# Designing a minibinder against a bacterial cupin

An exposed strand poses an awkward chemical problem. Its backbone offers hydrogen bonds, but almost any extended chain can make those, so a binder must also suit the mixture of polar and greasy side chains around it. The site here, on a bacterial cupin, consisted of such a strand, the loop after it and a neighbouring helical stretch.

Target sequence: MQKVTAEPGWKWSLHIKPVAKTENCGKNHTLYMISGKLAASMNDGKVEEFGSGDVGNIPPGHDGWTVGDEPAVWLEILN

Starting binder, 66 residues: SFVEENQRIFEAIIKNKRAQGVRLERAIFSVVKNPDGTTTVTMGMEFIKEDGTKIIYPPLTIEEAN

In silico complex, binder last:
Amino acid sequence: MQKVTAEPGWKWSLHIKPVAKTENCGKNHTLYMISGKLAASMNDGKVEEFGSGDVGNIPPGHDGWTVGDEPAVWLEILN
Amino acid sequence: SFVEENQRIFEAIIKNKRAQGVRLERAIFSVVKNPDGTTTVTMGMEFIKEDGTKIIYPPLTIEEAN
């Protein structure tokens, strides 16, 4: 389990994908949002946003990014 | 280890940008041991292309929990 703070402008496809050697994030995220907003886009093109107090699961095959001008802060388990 | 994995990601990004001819302008890689015994890593980078365009890697902070 880890707590992540991603500042405004953070995006997996911009920042991690170039060194991840995969087209999309291949990890499953079980997350609890503490503050800010995090967005995830799925392989089917749907976008889901998570805000403070939300609990969610983001299956493999996604991109993710910080929404707005506030840091996105969440707890997560990766598997 | 948690620190080593994040350090490898940080260094891989810098190496990848250097291979593209993109110069590192500033960087932070911070490791802090929190009072509760957990470890916090912060990484961030700023690159500049030959044409003056900046590539910003905003700070990402990750705290490991047991």

All structures and binding effects here were computed, so however plausible, they remain predictions.

In the starting model, the binder's fourth strand paired with the target's backbone at Lys3 and Thr5. The binder's loop residues Pro58 and Pro59 met the target's loop, its third strand lay against the target's His15, and its first helix covered the target's Val19. A script chose the substitutions, applying each set to the best design so far.

Step 1. Following Pro58Tyr, the binder was predicted to bind far more weakly. Proline had nestled against the target's Glu7, Gly9, Trp10 and His15, whereas the tyrosine variant could not be placed reliably. A large aromatic ring probably did not fit that recess, and the loop also lost proline's rigidity.

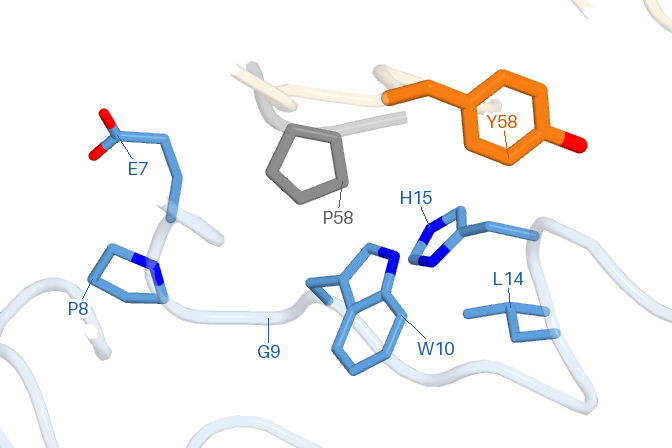
Pro58Tyr near the target's Glu7, Gly9, Trp10 and His15, with the old side chain gray, the new one orange and target residues blue. The close-ups each come from a single predicted structure, whose polar contacts are dashed; the discussion ignores those that don't recur across predictions.

Step 2. For the variant with Glu11Ala, Ile13Phe, Asn16Leu and Tyr57Ile, expected binding was on par with the starting design's. Phe13 extended its reach from the target's Val19 to His15 and Pro18, Leu16 settled on Pro18, and Ile57 kept the contact with His15. Position 11 stayed clear of the target. The extra hydrophobic contact brought no net gain, and the set was dropped.

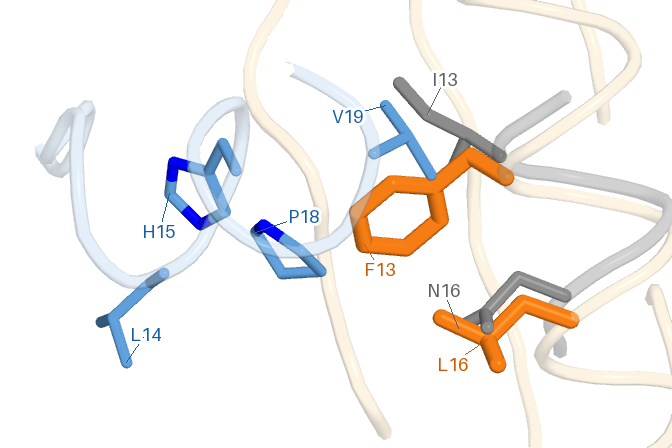
Ile13Phe and Asn16Leu beside the target's His15, Pro18 and Val19.

Step 3. With the starting design as the baseline, Pro58Ala sharply lowered predicted affinity. No dependable bound arrangement emerged to replace proline's contacts. Since a small residue failed as a large one had, crowding could not be the whole story: the ring's shape or its restraint on the backbone seemed to matter.

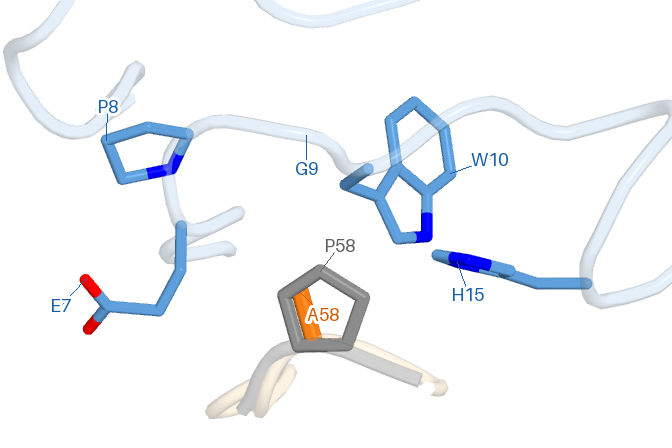
Pro58Ala beside the target's Glu7, Gly9, Trp10 and His15.

Step 4. Leu60Tyr was a probable impairment to binding. Leucine had rested on the target's Ala6 and Trp10, and with tyrosine the binder's placement became uncertain. This hydrophobic patch may have suited a branched aliphatic group better than a longer, rigid ring with a polar tip.

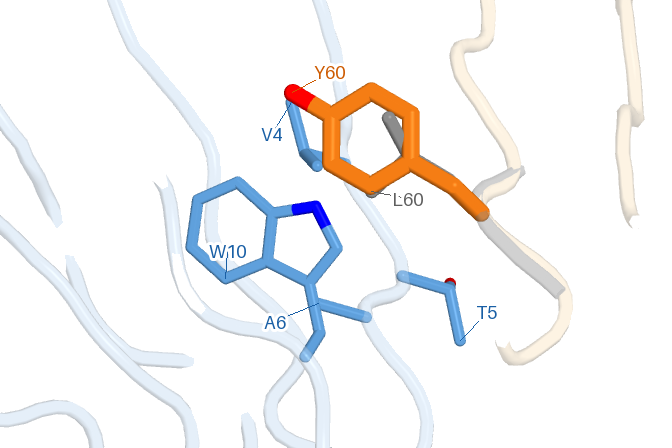
Leu60Tyr near the target's Ala6 and Trp10.

Step 5. Following Pro59Arg, the binder was predicted to bind more strongly, and this became the best design so far. Arginine kept the backbone hydrogen bond to the target's Glu7, although proline's packing against that residue was lost in this model. A positive charge near the glutamate may have helped, but no salt bridge appeared.

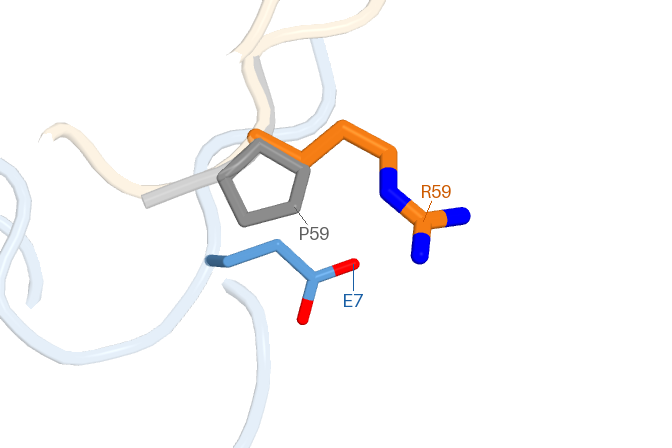
Pro59Arg next to the target's Glu7.

Step 6. For the Ile9Met variant, expected binding matched that of the best design so far. Isoleucine had only grazed the target's Ile16 and Val19, while the longer, more flexible methionine lay against Ile16. The closer contact made no evident difference, so isoleucine stayed.

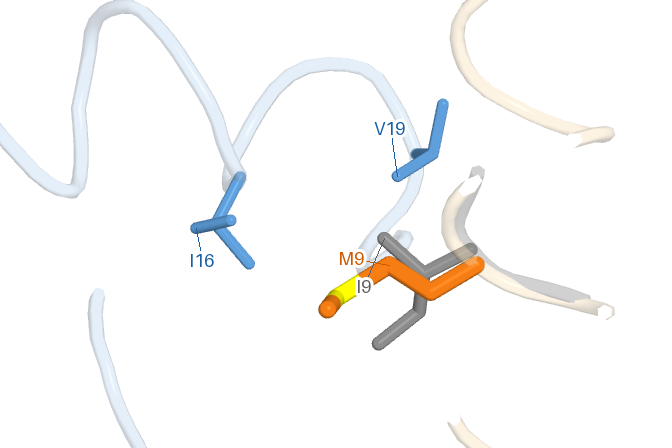
Ile9Met near the target's Ile16 and Val19.

Step 7. Relative to the best design so far, Thr61Ile raised predicted affinity and was carried forward. The backbone hydrogen bond to the target's Thr5 remained, and isoleucine added side-chain packing against the same residue. Both threonine and isoleucine are beta-branched and suit strands, so the change plausibly preserved the pairing while covering more of its neighbour.

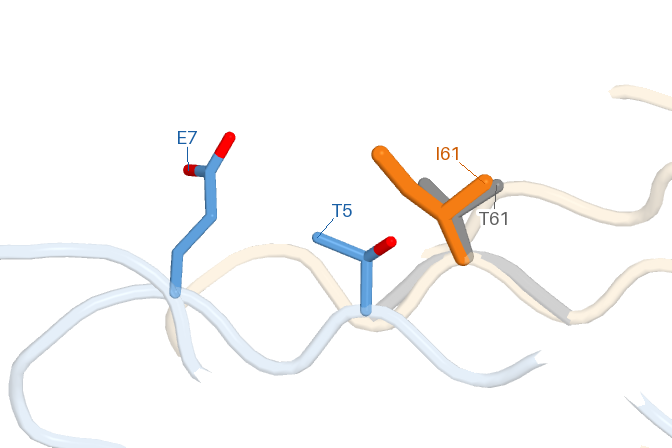
Thr61Ile beside the target's Thr5 and Glu7.

Step 8. Ala65Asp looked like a wash for predicted binding. Alanine, near the binder's tail, by then had no lasting contact with the target, and aspartate merely brushed its Met1. This end of the pairing was probably too loose to matter much, and alanine was retained.

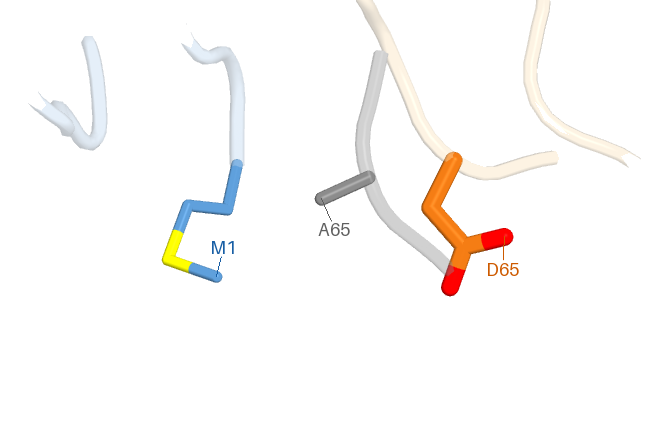
Ala65Asp near the target's Met1.

Step 9. After Tyr57Thr, modelled binding was weaker. Threonine still touched the target's His15, but the hydrogen bond from the backbone of the binder's Ile56 to His15 disappeared. New contacts from Leu60 to the target's Val4 and from Ala65 to its Met1 did not compensate. The smaller, more polar side chain probably covered the histidine less well.

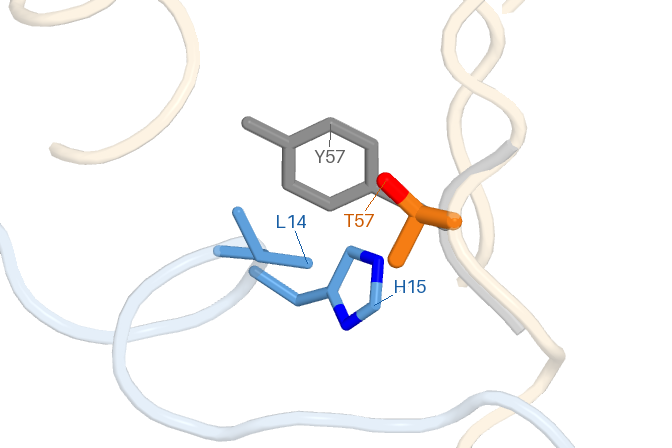
Tyr57Thr beside the target's Leu14 and His15.

Step 10. The Tyr57Phe variant was expected to bind about as well as the best design so far. Phenylalanine lay against the target's His15 as tyrosine had, suggesting that the hydroxyl contributed little. With nothing gained, the substitution was not adopted here.

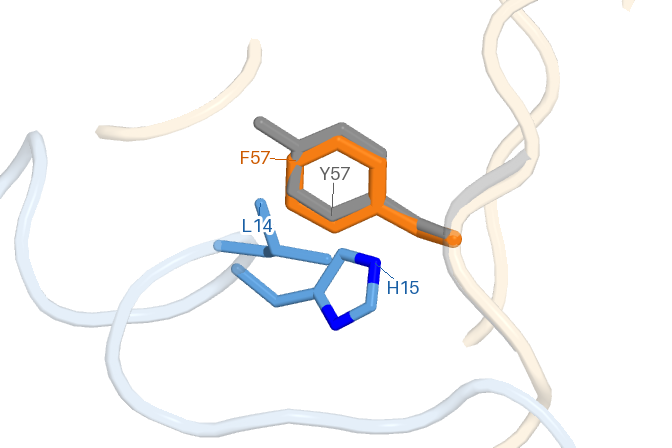
Tyr57Phe beside the target's Leu14 and His15.

Step 11. Against the best design so far, Glu5Gly, Ala12Gln, Ile13Leu and Glu63Ala together greatly lowered predicted affinity. Previously, Glu5 had skimmed the target's Lys27, Ala12 and Ile13 had covered its Val19, and Glu63 had paired with its Lys3 backbone. The variant had no trustworthy bound structure. Glycine may have loosened the helix, or glutamine crowded Val19, but no single substitution could be blamed.

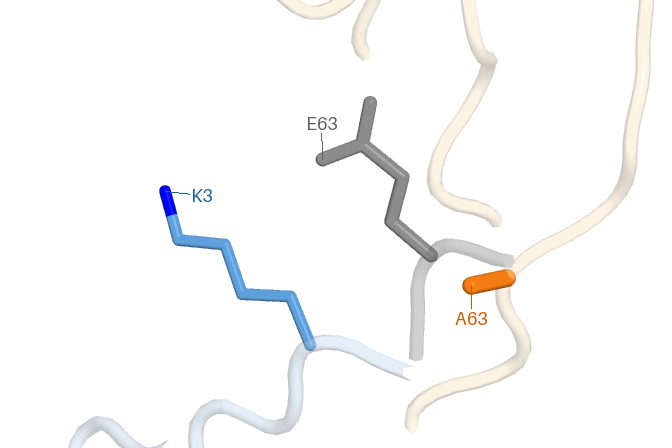
Glu63Ala near the target's Lys3, with the variant laid onto the earlier design's pose.

Step 12. Phe2Leu probably made no difference to predicted binding. Both side chains, at the start of the binder's helix, made only glancing contact with the target's Gln2, so there was little to gain or lose. Phenylalanine stayed.

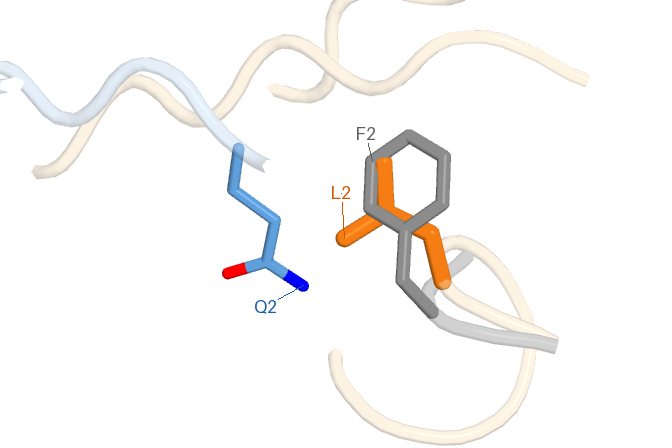
Phe2Leu near the target's Gln2.

Step 13. Following Tyr57Ala, the binder was predicted to bind much more weakly. Alanine still reached the target's His15, and the binder's Leu60, Glu63 and Ala65 even gained contacts with the target's Val4, Lys3 and Met1, respectively. The decline from aromatic ring to threonine to alanine suggested that His15 needed substantial cover, which a lone methyl group could not supply.

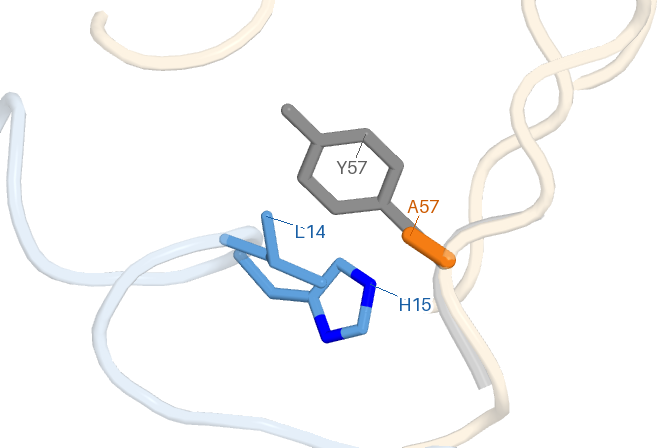
Tyr57Ala beside the target's Leu14 and His15.

Step 14. For the variant combining Glu4Lys, Arg26Asp, Ile48Val and Tyr57Phe, expected binding was stronger, and all four were carried forward. Phe57 maintained the packing on the target's His15, but that substitution alone had been neutral. The others, in the binder's helix and first two strands, made no persistent contact with the target. The contacts therefore did not explain the gain.

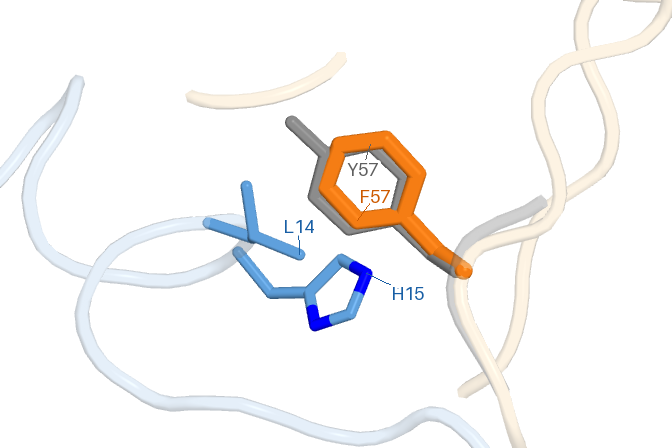
Tyr57Phe in the combined variant, beside the target's Leu14 and His15.

Step 15. Compared with this new baseline, Phe2Thr, Phe57Gln, Ile62His and Glu63Tyr cut predicted affinity severely. Phe2 had been peripheral, but Phe57 had covered the target's His15, Ile62 had leaned on its Gln2, and Glu63 had bonded to its Lys3 backbone. No convincing complex emerged. Making two hydrophobic contact residues polar was a plausible cause, though the effects could not be separated.

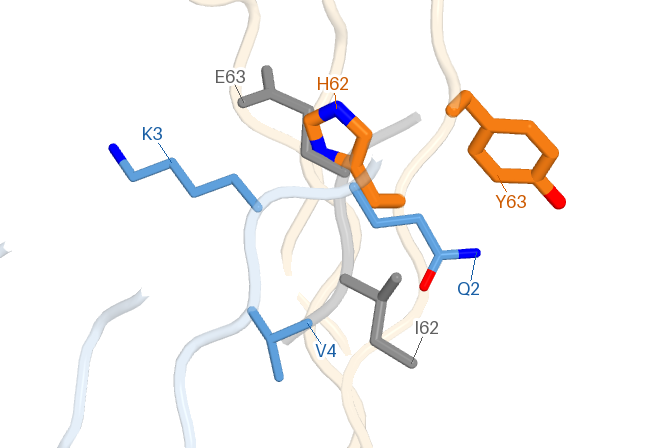
Glu63Tyr and Ile62His near the target's Gln2, Lys3 and Val4, with the variant laid onto the earlier design's pose.

Step 16. Ile13Trp, Arg59His, Leu60Val and Ile62Gln amounted to a probable large impairment. The original residues had touched the target's Val19, Glu7, Ala6 and Trp10, and Gln2, in that order, with Arg59 now packing on Glu7 as well as bonding to its backbone. The variant's position on the target was unresolved. So much of the interface changed at once that the cause remained open.

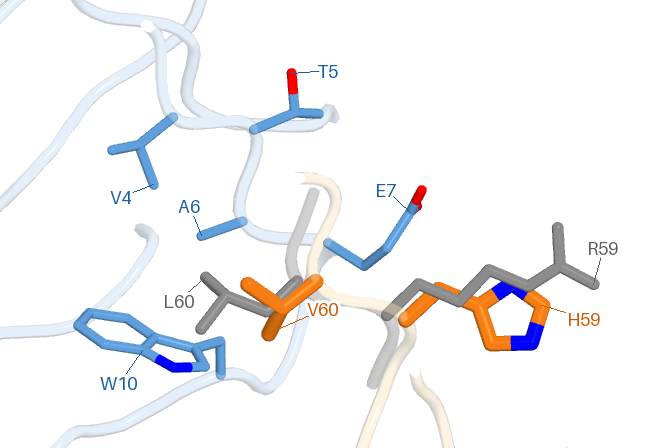
Arg59His and Leu60Val near the target's Ala6, Glu7 and Trp10.

Step 17. Following Glu64Asp, the binder was predicted to bind more strongly, and the substitution was kept. Both acids, on the binder's fourth strand, hydrogen-bonded to the target's Gln2 and packed against it. The shorter aspartate may have paid less to be held in place, but the contacts themselves showed no difference.

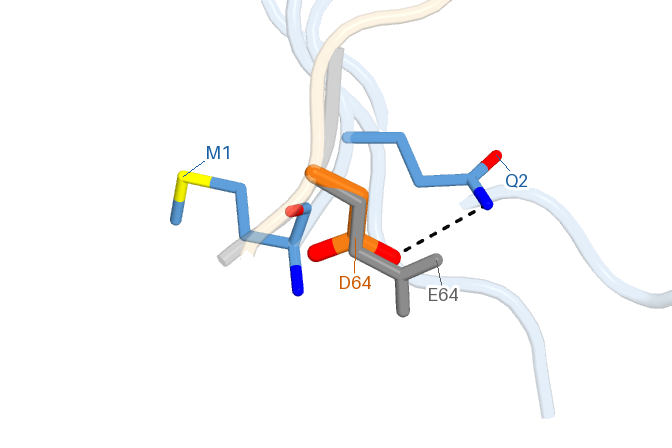
Glu64Asp beside the target's Met1 and Gln2.

Step 18. For the Pro58Met variant, expected binding fell far below that of the best design so far. Methionine kept contact with the target's Trp10 and His15 but lost Glu7, Pro8 and Gly9. Further along, the binder's Asp64 let go of the target's Gln2, while Ala65 gained a backbone bond to Met1. Hydrophobicity alone apparently could not replace proline's compact fit against the loop.

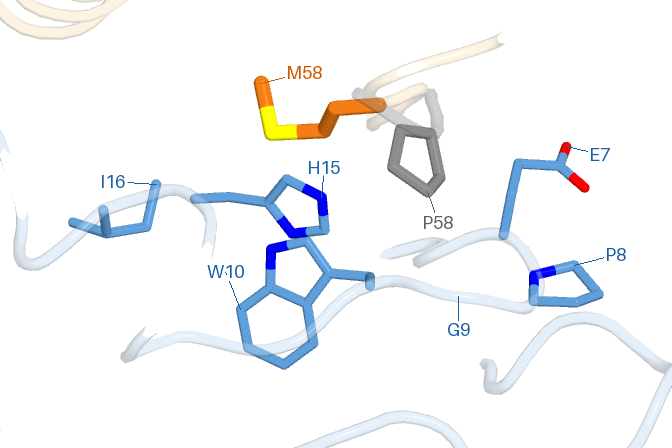
Pro58Met among the target's Glu7, Pro8, Gly9, Trp10 and His15.

Step 19. With the best design so far as the baseline, Phe2Asp, Asn16Tyr, Arg59Lys and Leu60Val lowered predicted affinity. Asp2 remained peripheral, Tyr16 touched the target's Pro18 as well as Val19, and Lys59 preserved arginine's contacts with Glu7. The shorter Val60 reached Trp10 but no longer Ala6, and the binder's Asp64 stopped packing on the target's Gln2. That lost packing may have mattered, but none of the four was tested alone.

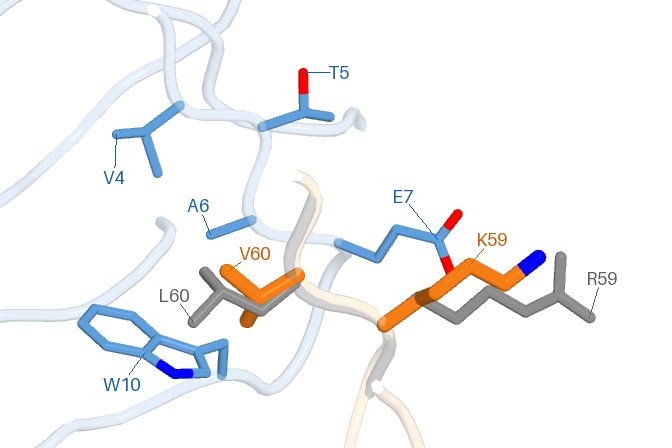
Leu60Val and Arg59Lys near the target's Ala6, Glu7 and Trp10.

The best design overall came from step 17 and carried Glu4Lys, Arg26Asp, Ile48Val, Tyr57Phe, Pro59Arg, Thr61Ile and Glu64Asp. It was predicted to bind far better than the starting design, with a confidently modelled interface.

Final sequence: SFVKENQRIFEAIIKNKRAQGVRLEDAIFSVVKNPDGTTTVTMGMEFVKEDGTKIIFPRLIIEDAN

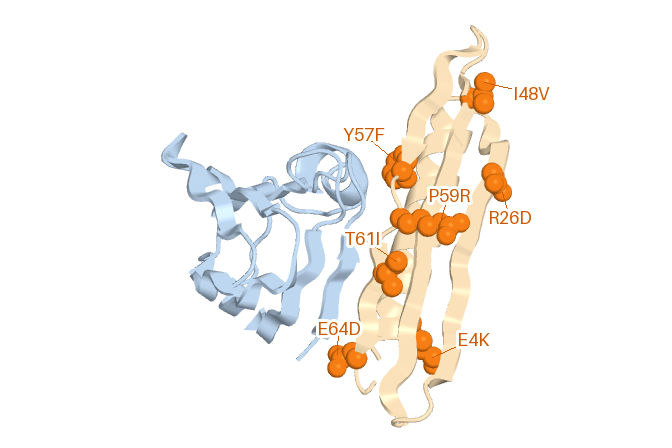
The final complex, with the target pale blue, the binder pale orange and side chains that differ from the start shown as orange spheres.

The predictions favored a binder that paired its backbone with the target's Lys3, Thr5 and Glu7 and fitted the side chains around them. On the binder, that meant proline at 58 against the target's loop, leucine at 60 across Ala6 and Trp10, and a bulky hydrophobic residue, such as phenylalanine or tyrosine, at 57 over His15. Arginine at 59 beside Glu7, isoleucine at 61 on Thr5 and aspartate at 64 by Gln2 each improved predicted binding. Ile62 on the target's Gln2, the helix's cover of Val19 and a salt bridge from the binder's Glu5 to the target's Lys27 completed the interface, though none was tested in isolation.

The predictions argued against replacing Pro58, putting a small residue at 57 or placing tyrosine at 60, and offered no clear reward for extra hydrophobic contact along the helix.